The target was a carrier domain-containing protein from Paenibacillus, possibly a single domain of a longer chain. Its site was a largely helical surface edged by loops, and the binder was a nanobody. All structures and binding effects described here came from computational prediction, with none measured in a laboratory.

Target sequence: MTILERIRINLEENGIEISEDGSLVNVDSMSFISSIVCIEQEFEIEFPDGYLLIEEMSNIESLNYIVTQIISDQFCD

Starting nanobody, numbered sequentially rather than by an antibody scheme: QVQLQESGGGVVGPGGSLRLACAFSGRTSDIKDIAWFRQTPGEERDFVAAIRMRSGTPSYGDFVEGRFTITRDNAKNTVNLQMNFLKPEDTADYYCAALAIDSGGRRYNYWGQGTQVTVSS

At the start, binder residues from CDR1, CDR3 and the framework surrounded the target's Phe75, while CDR2 reached its Ile3, Arg6 and Glu44. Each mutant was made from the working design, the best one so far, and compared with it.

The first mutant, p.Ala35Glu with p.Leu99Ile, was predicted to bind worse. Binder Ala35 in CDR1 and Leu99 in CDR3 had both rested against target Phe75. The mutant could not be placed reliably, leaving its contacts unknown, but burying a carboxylate beside an aromatic ring was a plausible cost.

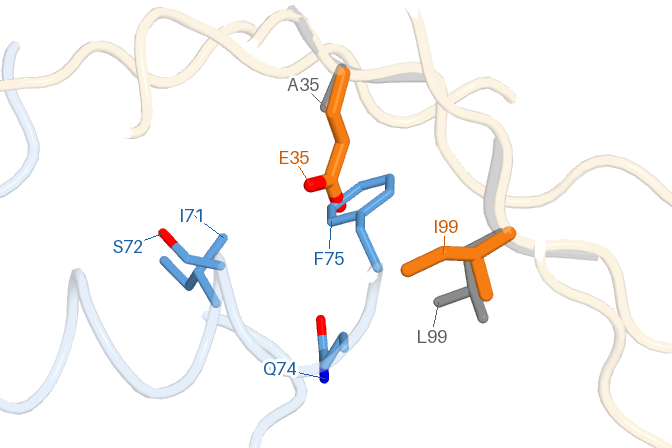
Edits p.Leu99Ile and p.Ala35Glu on the earlier pose near target Ile71, Ser72, Gln74 and Phe75, with old side chains gray, new ones orange and target residues blue. Here and below, any dashes link polar atoms that lie close in one sampled model; some don't hold up in repeat predictions, and the text doesn't count them.

With p.Lys32His, p.Asp33Gln and p.Gly104Tyr, computed binding went down. In CDR1, Lys32 had formed a salt bridge with target Glu44 and Asp33 had touched Phe75, while Gly104 in CDR3 had no lasting contact. No dependable binding geometry emerged, and the three effects could not be separated.

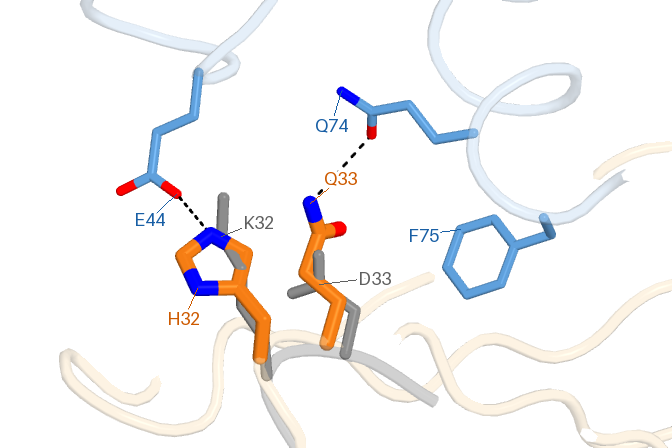
Edits p.Asp33Gln and p.Lys32His beside target Glu44, Gln74 and Phe75.

Pairing p.Lys32His with p.Pro58Thr left predicted affinity about level, and the working design stayed. His32 gave up the bridge to target Glu44, suggesting that it was dispensable or that its loss was offset. In CDR2, Thr58 kept proline's backbone hydrogen bond to target Arg6, and binder Tyr60 gained a contact with target Thr2.

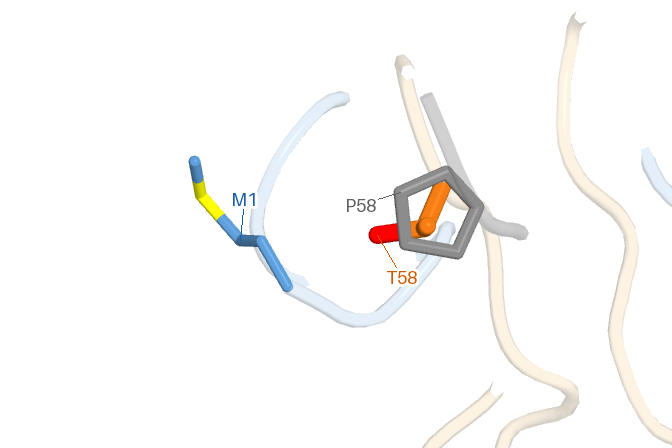
Edit p.Pro58Thr near target Met1.

Predicted affinity fell with p.Asp33Gly, p.Ser59Pro and p.Arg107Phe. Asp33 had met target Phe75, Ser59 in CDR2 had touched Ile3 and hydrogen-bonded to Arg6, and Arg107 in CDR3 had only grazed Gln74. The new arrangement was uncertain, although proline lacks serine's hydroxyl and restricts the backbone, either of which might have mattered.

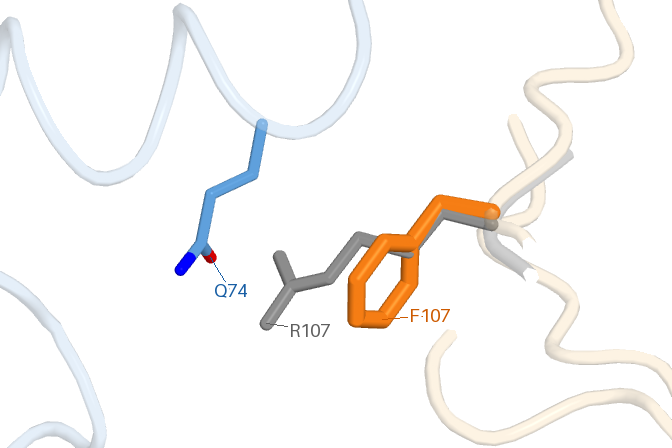
Edit p.Arg107Phe on the earlier pose beside target Gln74.

The combination of p.Arg52His, p.Ser59Trp and p.Asn109Leu was expected to reduce affinity. It replaced three polar contacts: CDR2's Arg52 with target Glu44, Ser59 with Arg6, and CDR3's Asn109 with the backbone of Cys76. The model found no convincing placement, perhaps because the replacements were poorly suited to making those bonds.

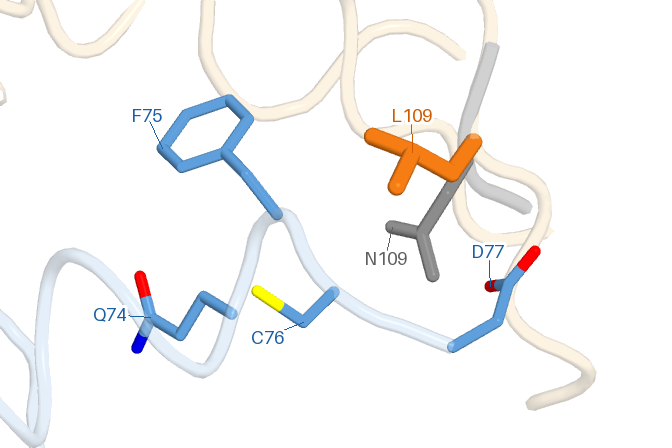
Edit p.Asn109Leu beside target Gln74, Phe75, Cys76 and Asp77.

A mutant carrying p.Asp33Ile, p.Ser55Asp and p.Gly56Asn was predicted to bind worse. Only Asp33 had held a steady contact, with target Phe75; the two CDR2 residues had none. Isoleucine might have seemed a better neighbor for that ring, but the pose was unresolved and the old contacts did not explain the result.

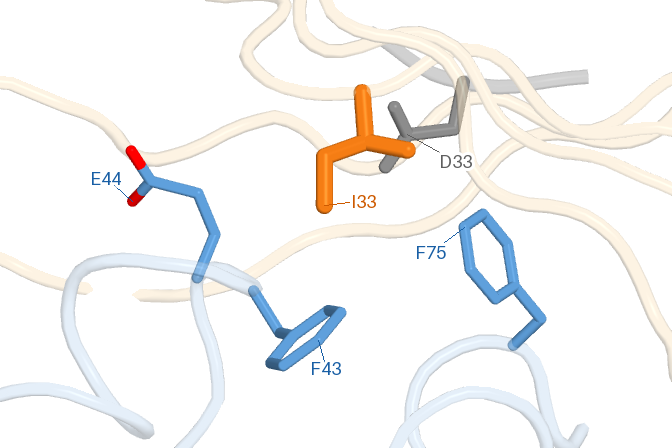
Edit p.Asp33Ile near target Phe43, Glu44 and Phe75.

For p.Ala35Gly, p.Leu99Asp and p.Asn109Asp, computed binding went down. All three original residues had lined the pocket for target Phe75. No trustworthy complex was obtained, but removing a methyl group and adding two negative charges probably made a poor home for a nonpolar ring.

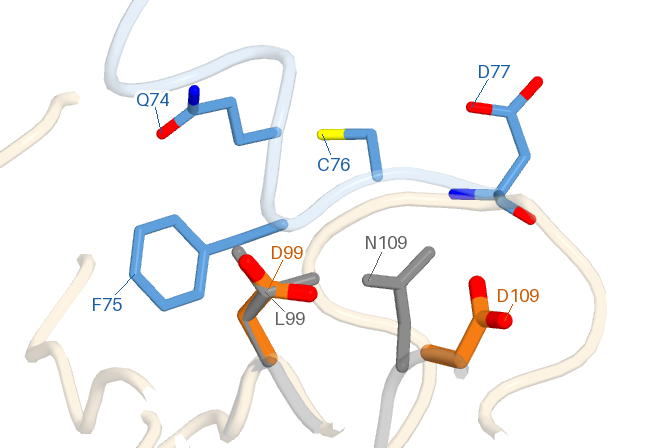
Edits p.Asn109Asp and p.Leu99Asp on the earlier pose near target Gln74, Phe75, Cys76 and Asp77.

Together, p.Ala35Trp and p.Ala97Leu lowered predicted affinity. Both alanines, in CDR1 and CDR3 respectively, had already been in contact with target Phe75. The mutant's position was uncertain, but the larger side chains may have filled the space that the ring needed.

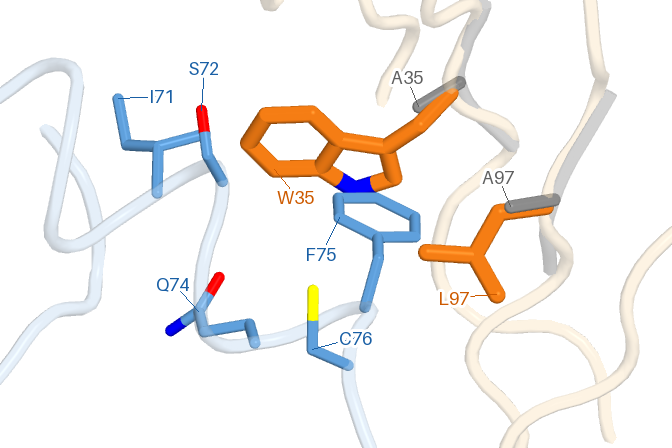
Edits p.Ala35Trp and p.Ala97Leu on the earlier pose near target Ile71, Ser72, Gln74, Phe75 and Cys76.

The pair p.Pro58Thr and p.Ser59Gly was expected to enhance affinity, and this mutant became the working design. The pose shifted. Position 58 traded its bond to target Arg6 for backbone-to-backbone hydrogen bonds with Met1 and Ile3, while Gly59 lost serine's bond to Arg6 and only brushed Ile3. Binder Arg52 left Glu44 for the backbones of Glu42 and Phe43, also resting against Phe43, and binder Phe47 lost contact with Ile71.

Threonine offers a backbone NH that proline lacks, yet it had not produced this pairing alongside Ser59. Glycine's small size and flexibility may therefore have let the two backbones meet.

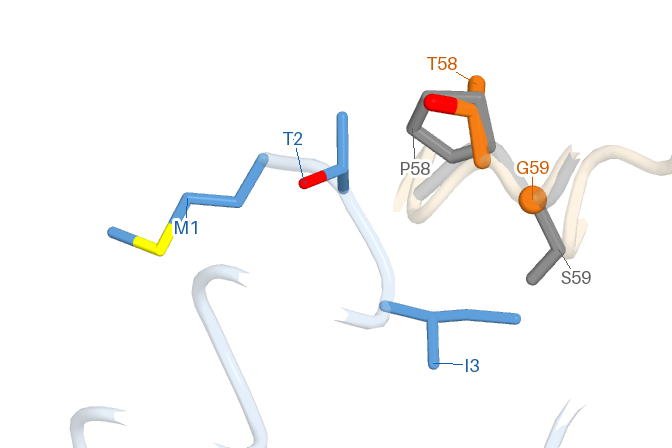
Edits p.Pro58Thr and p.Ser59Gly near target Met1, Thr2 and Ile3, with the old binder laid onto the new pose.

With p.Asp33Trp, p.Gly56Ser and p.Ile101Thr, predicted affinity rose, and all three were carried forward. Where Asp33 had touched only target Phe75, Trp33 spanned Ile3, Phe43, Ile71 and Phe75, a nonpolar patch well suited to a broad indole ring. Position 56 still only skimmed Met1, and position 101 in CDR3 still had no steady partner, so tryptophan was the likeliest contributor, though it was not tested alone. Binder Thr57 also gained contact with target Thr2, while Arg52 let go of Phe43 and Arg54 lost a salt bridge to Glu44.

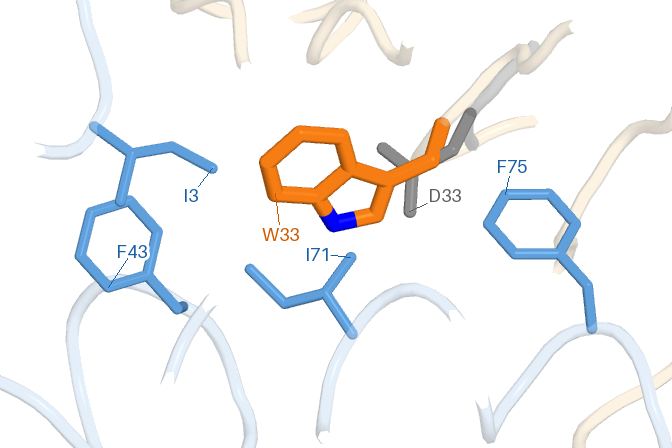
Edit p.Asp33Trp among target Ile3, Phe43, Ile71 and Phe75.

Computed binding went down sharply with p.Ile34Leu, p.Thr57Gln and p.Thr58Glu. Position 34 in CDR1 remained marginal to target Phe75. Gln57 exchanged threonine's contacts with Thr2 and Ile3 for Arg6, Phe43 and a hydrogen bond to Glu42. Glu58 leaned on Thr2 and kept the backbone bond to Ile3, but lost the one to Met1. The new contacts may have been poor compensation for a disturbed fit at the target's N terminus.

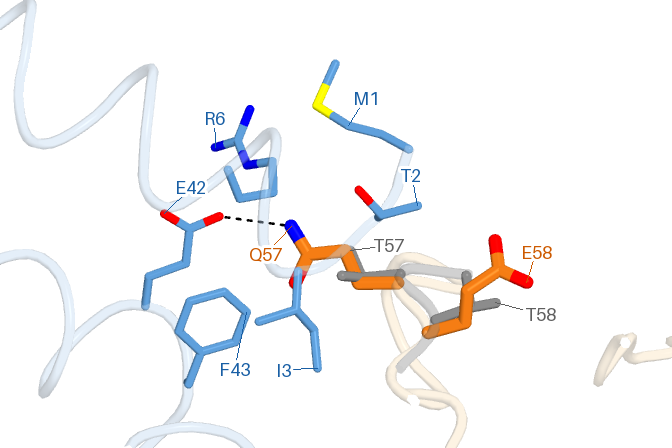
Edits p.Thr57Gln and p.Thr58Glu near target Met1, Thr2, Ile3, Arg6, Glu42 and Phe43.

The mutant with p.Trp33Pro, p.Thr101Ile and p.Gly104Ser was predicted to bind far worse. Neither CDR3 residue had held a steady contact, whereas Trp33 had covered the target's nonpolar patch. Although no reliable pose was found, losing that ring was the most natural explanation.

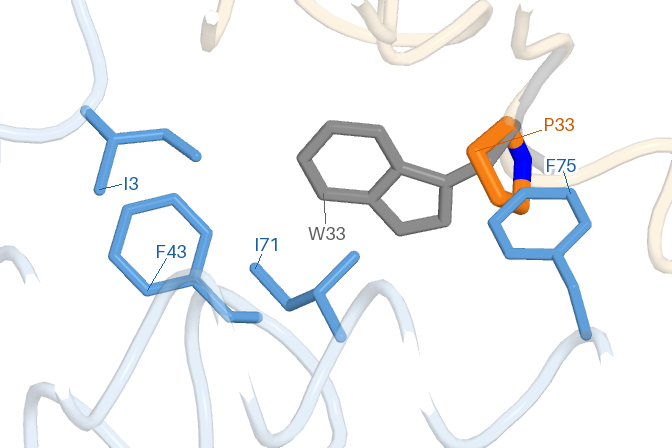
Edit p.Trp33Pro on the earlier pose near target Ile3, Phe43, Ile71 and Phe75.

Predicted affinity fell steeply for p.Trp33Gln, p.Thr57Ser and p.Gly59Ser. These edits removed the indole, trimmed the methyl group from a residue touching target Thr2 and Ile3, and restored a side chain next to the backbone pairing. Any of them could have contributed, and the mutant's own contacts remained undetermined.

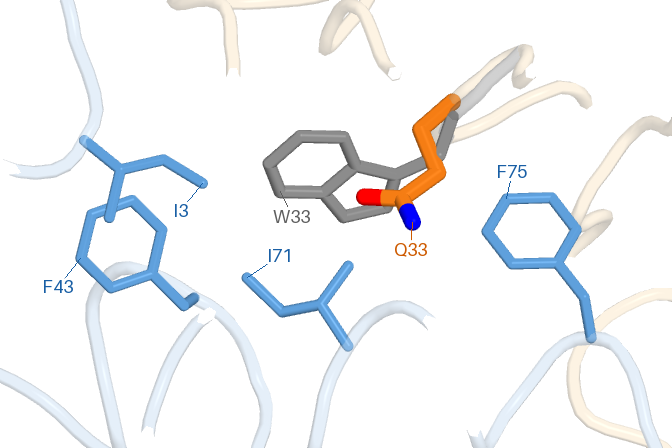
Edit p.Trp33Gln on the earlier pose near target Ile3, Phe43, Ile71 and Phe75.

Combining p.Lys32Asp, p.Thr57Ile and p.Arg107Lys gave a mutant predicted to bind better, which took over as the working design. Ile57 lay against target Ile3 and Arg6, where threonine had met Thr2 and Ile3. Asp32 dropped lysine's faint contact with Glu44, and Lys107 merely approached that residue, whose backbone arginine had hydrogen-bonded. Better nonpolar packing at position 57 was a reasonable inference, but no edit was isolated.

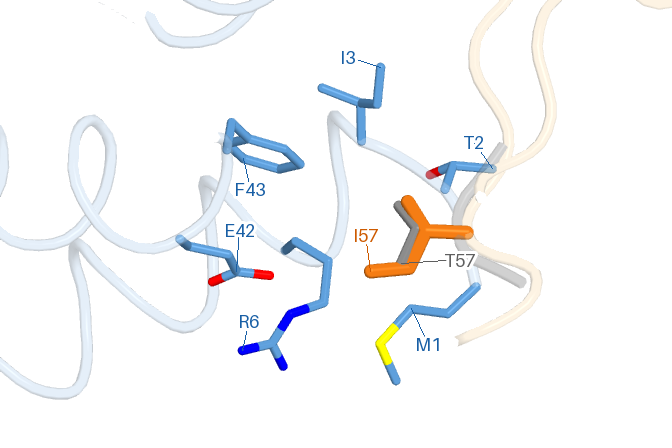
Edit p.Thr57Ile near target Met1, Thr2, Ile3, Arg6, Glu42 and Phe43.

The edits p.Thr58Ala, p.Ala97Asp and p.Leu99Tyr were expected to reduce affinity greatly. Thr58 had paired with the backbone of target Met1 and Ile3, Ala97 had touched Phe75, and Leu99 had met Gln74 and Phe75. The model could not settle on a complex. Alanine retains the same backbone groups, so charge and bulk in the Phe75 pocket seemed the likelier culprits.

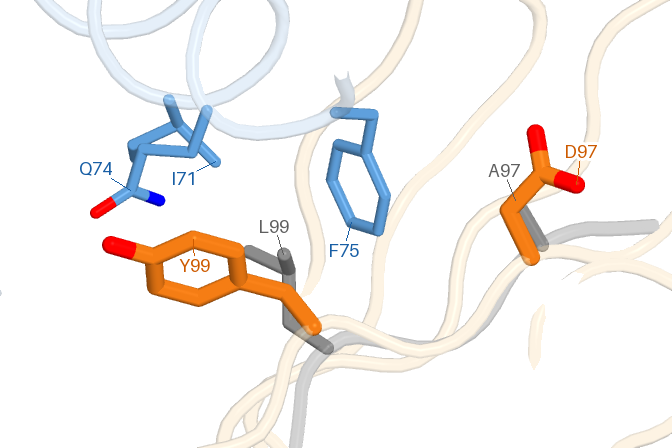
Edits p.Leu99Tyr and p.Ala97Asp near target Ile71, Gln74 and Phe75.

With p.Ser56Gly, p.Ile57Val and p.Gly59Tyr, computed binding went down a long way. Gly56 lost a slight contact with target Met1, and Val57 left Ile3 and scarcely reached Arg6. Tyr59 pressed against Ile3, Arg6 and Phe43 and hydrogen-bonded to the backbone of Glu42, but the pose moved. Binder Thr58 lost Met1 and regained Arg6, Trp33 lost Ile3, Phe47 exchanged Ser72 for Ile3, and Arg52 returned to Glu44. Tyrosine appeared to have won its contacts by displacing its neighbors.

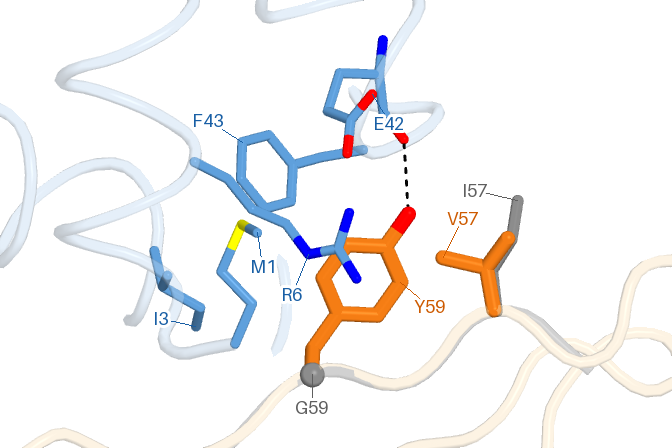
Edits p.Gly59Tyr and p.Ile57Val near target Met1, Ile3, Arg6, Glu42 and Phe43, with the old binder laid onto the new pose.

The best design overall carried p.Lys32Asp, p.Asp33Trp, p.Gly56Ser, p.Thr57Ile, p.Pro58Thr, p.Ser59Gly, p.Ile101Thr and p.Arg107Lys. It was predicted to bind far better than the starting nanobody, with a confidently modelled interface.

Final sequence: QVQLQESGGGVVGPGGSLRLACAFSGRTSDIDWIAWFRQTPGEERDFVAAIRMRSSITGYGDFVEGRFTITRDNAKNTVNLQMNFLKPEDTADYYCAALATDSGGRKYNYWGQGTQVTVSS

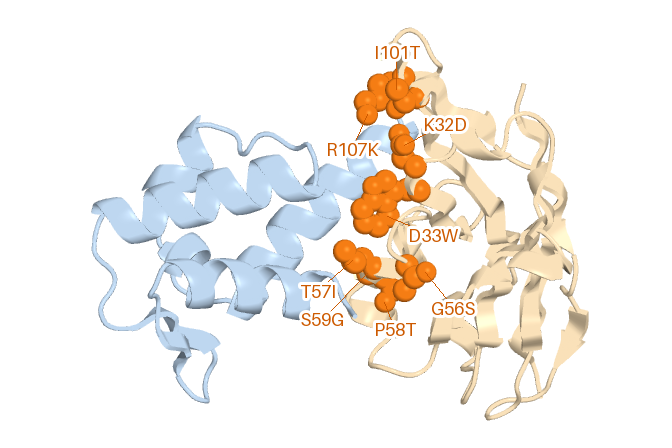
The whole final complex, with the target pale blue, the binder pale orange and side chains that differ from the start as orange spheres.

The predictions favored a binder that enclosed target Phe75, using small Ala35 and Ala97, nonpolar Phe37 and Leu99, and Asn109 and Trp111, which also hydrogen-bonded to its backbone. They favored a broad aromatic side chain at binder position 33 across target Ile3, Phe43, Ile71 and Phe75. In CDR2, the preferred arrangement put nonpolar Ile57 against target Ile3 and Arg6, paired Thr58 with the backbone of Met1 and Ile3, kept glycine at 59, and bonded Arg52 to the backbone of Glu42. Framework Phe47 against target Thr68 and Ser72, and Asp62 against Tyr65, completed the interface.

Salt bridges to target Glu44 appeared expendable. Within the limits of edits tested in groups, the predictions argued against negative charge or extra bulk at binder positions 35, 97 and 99, against giving up Trp33, and against crowding position 59.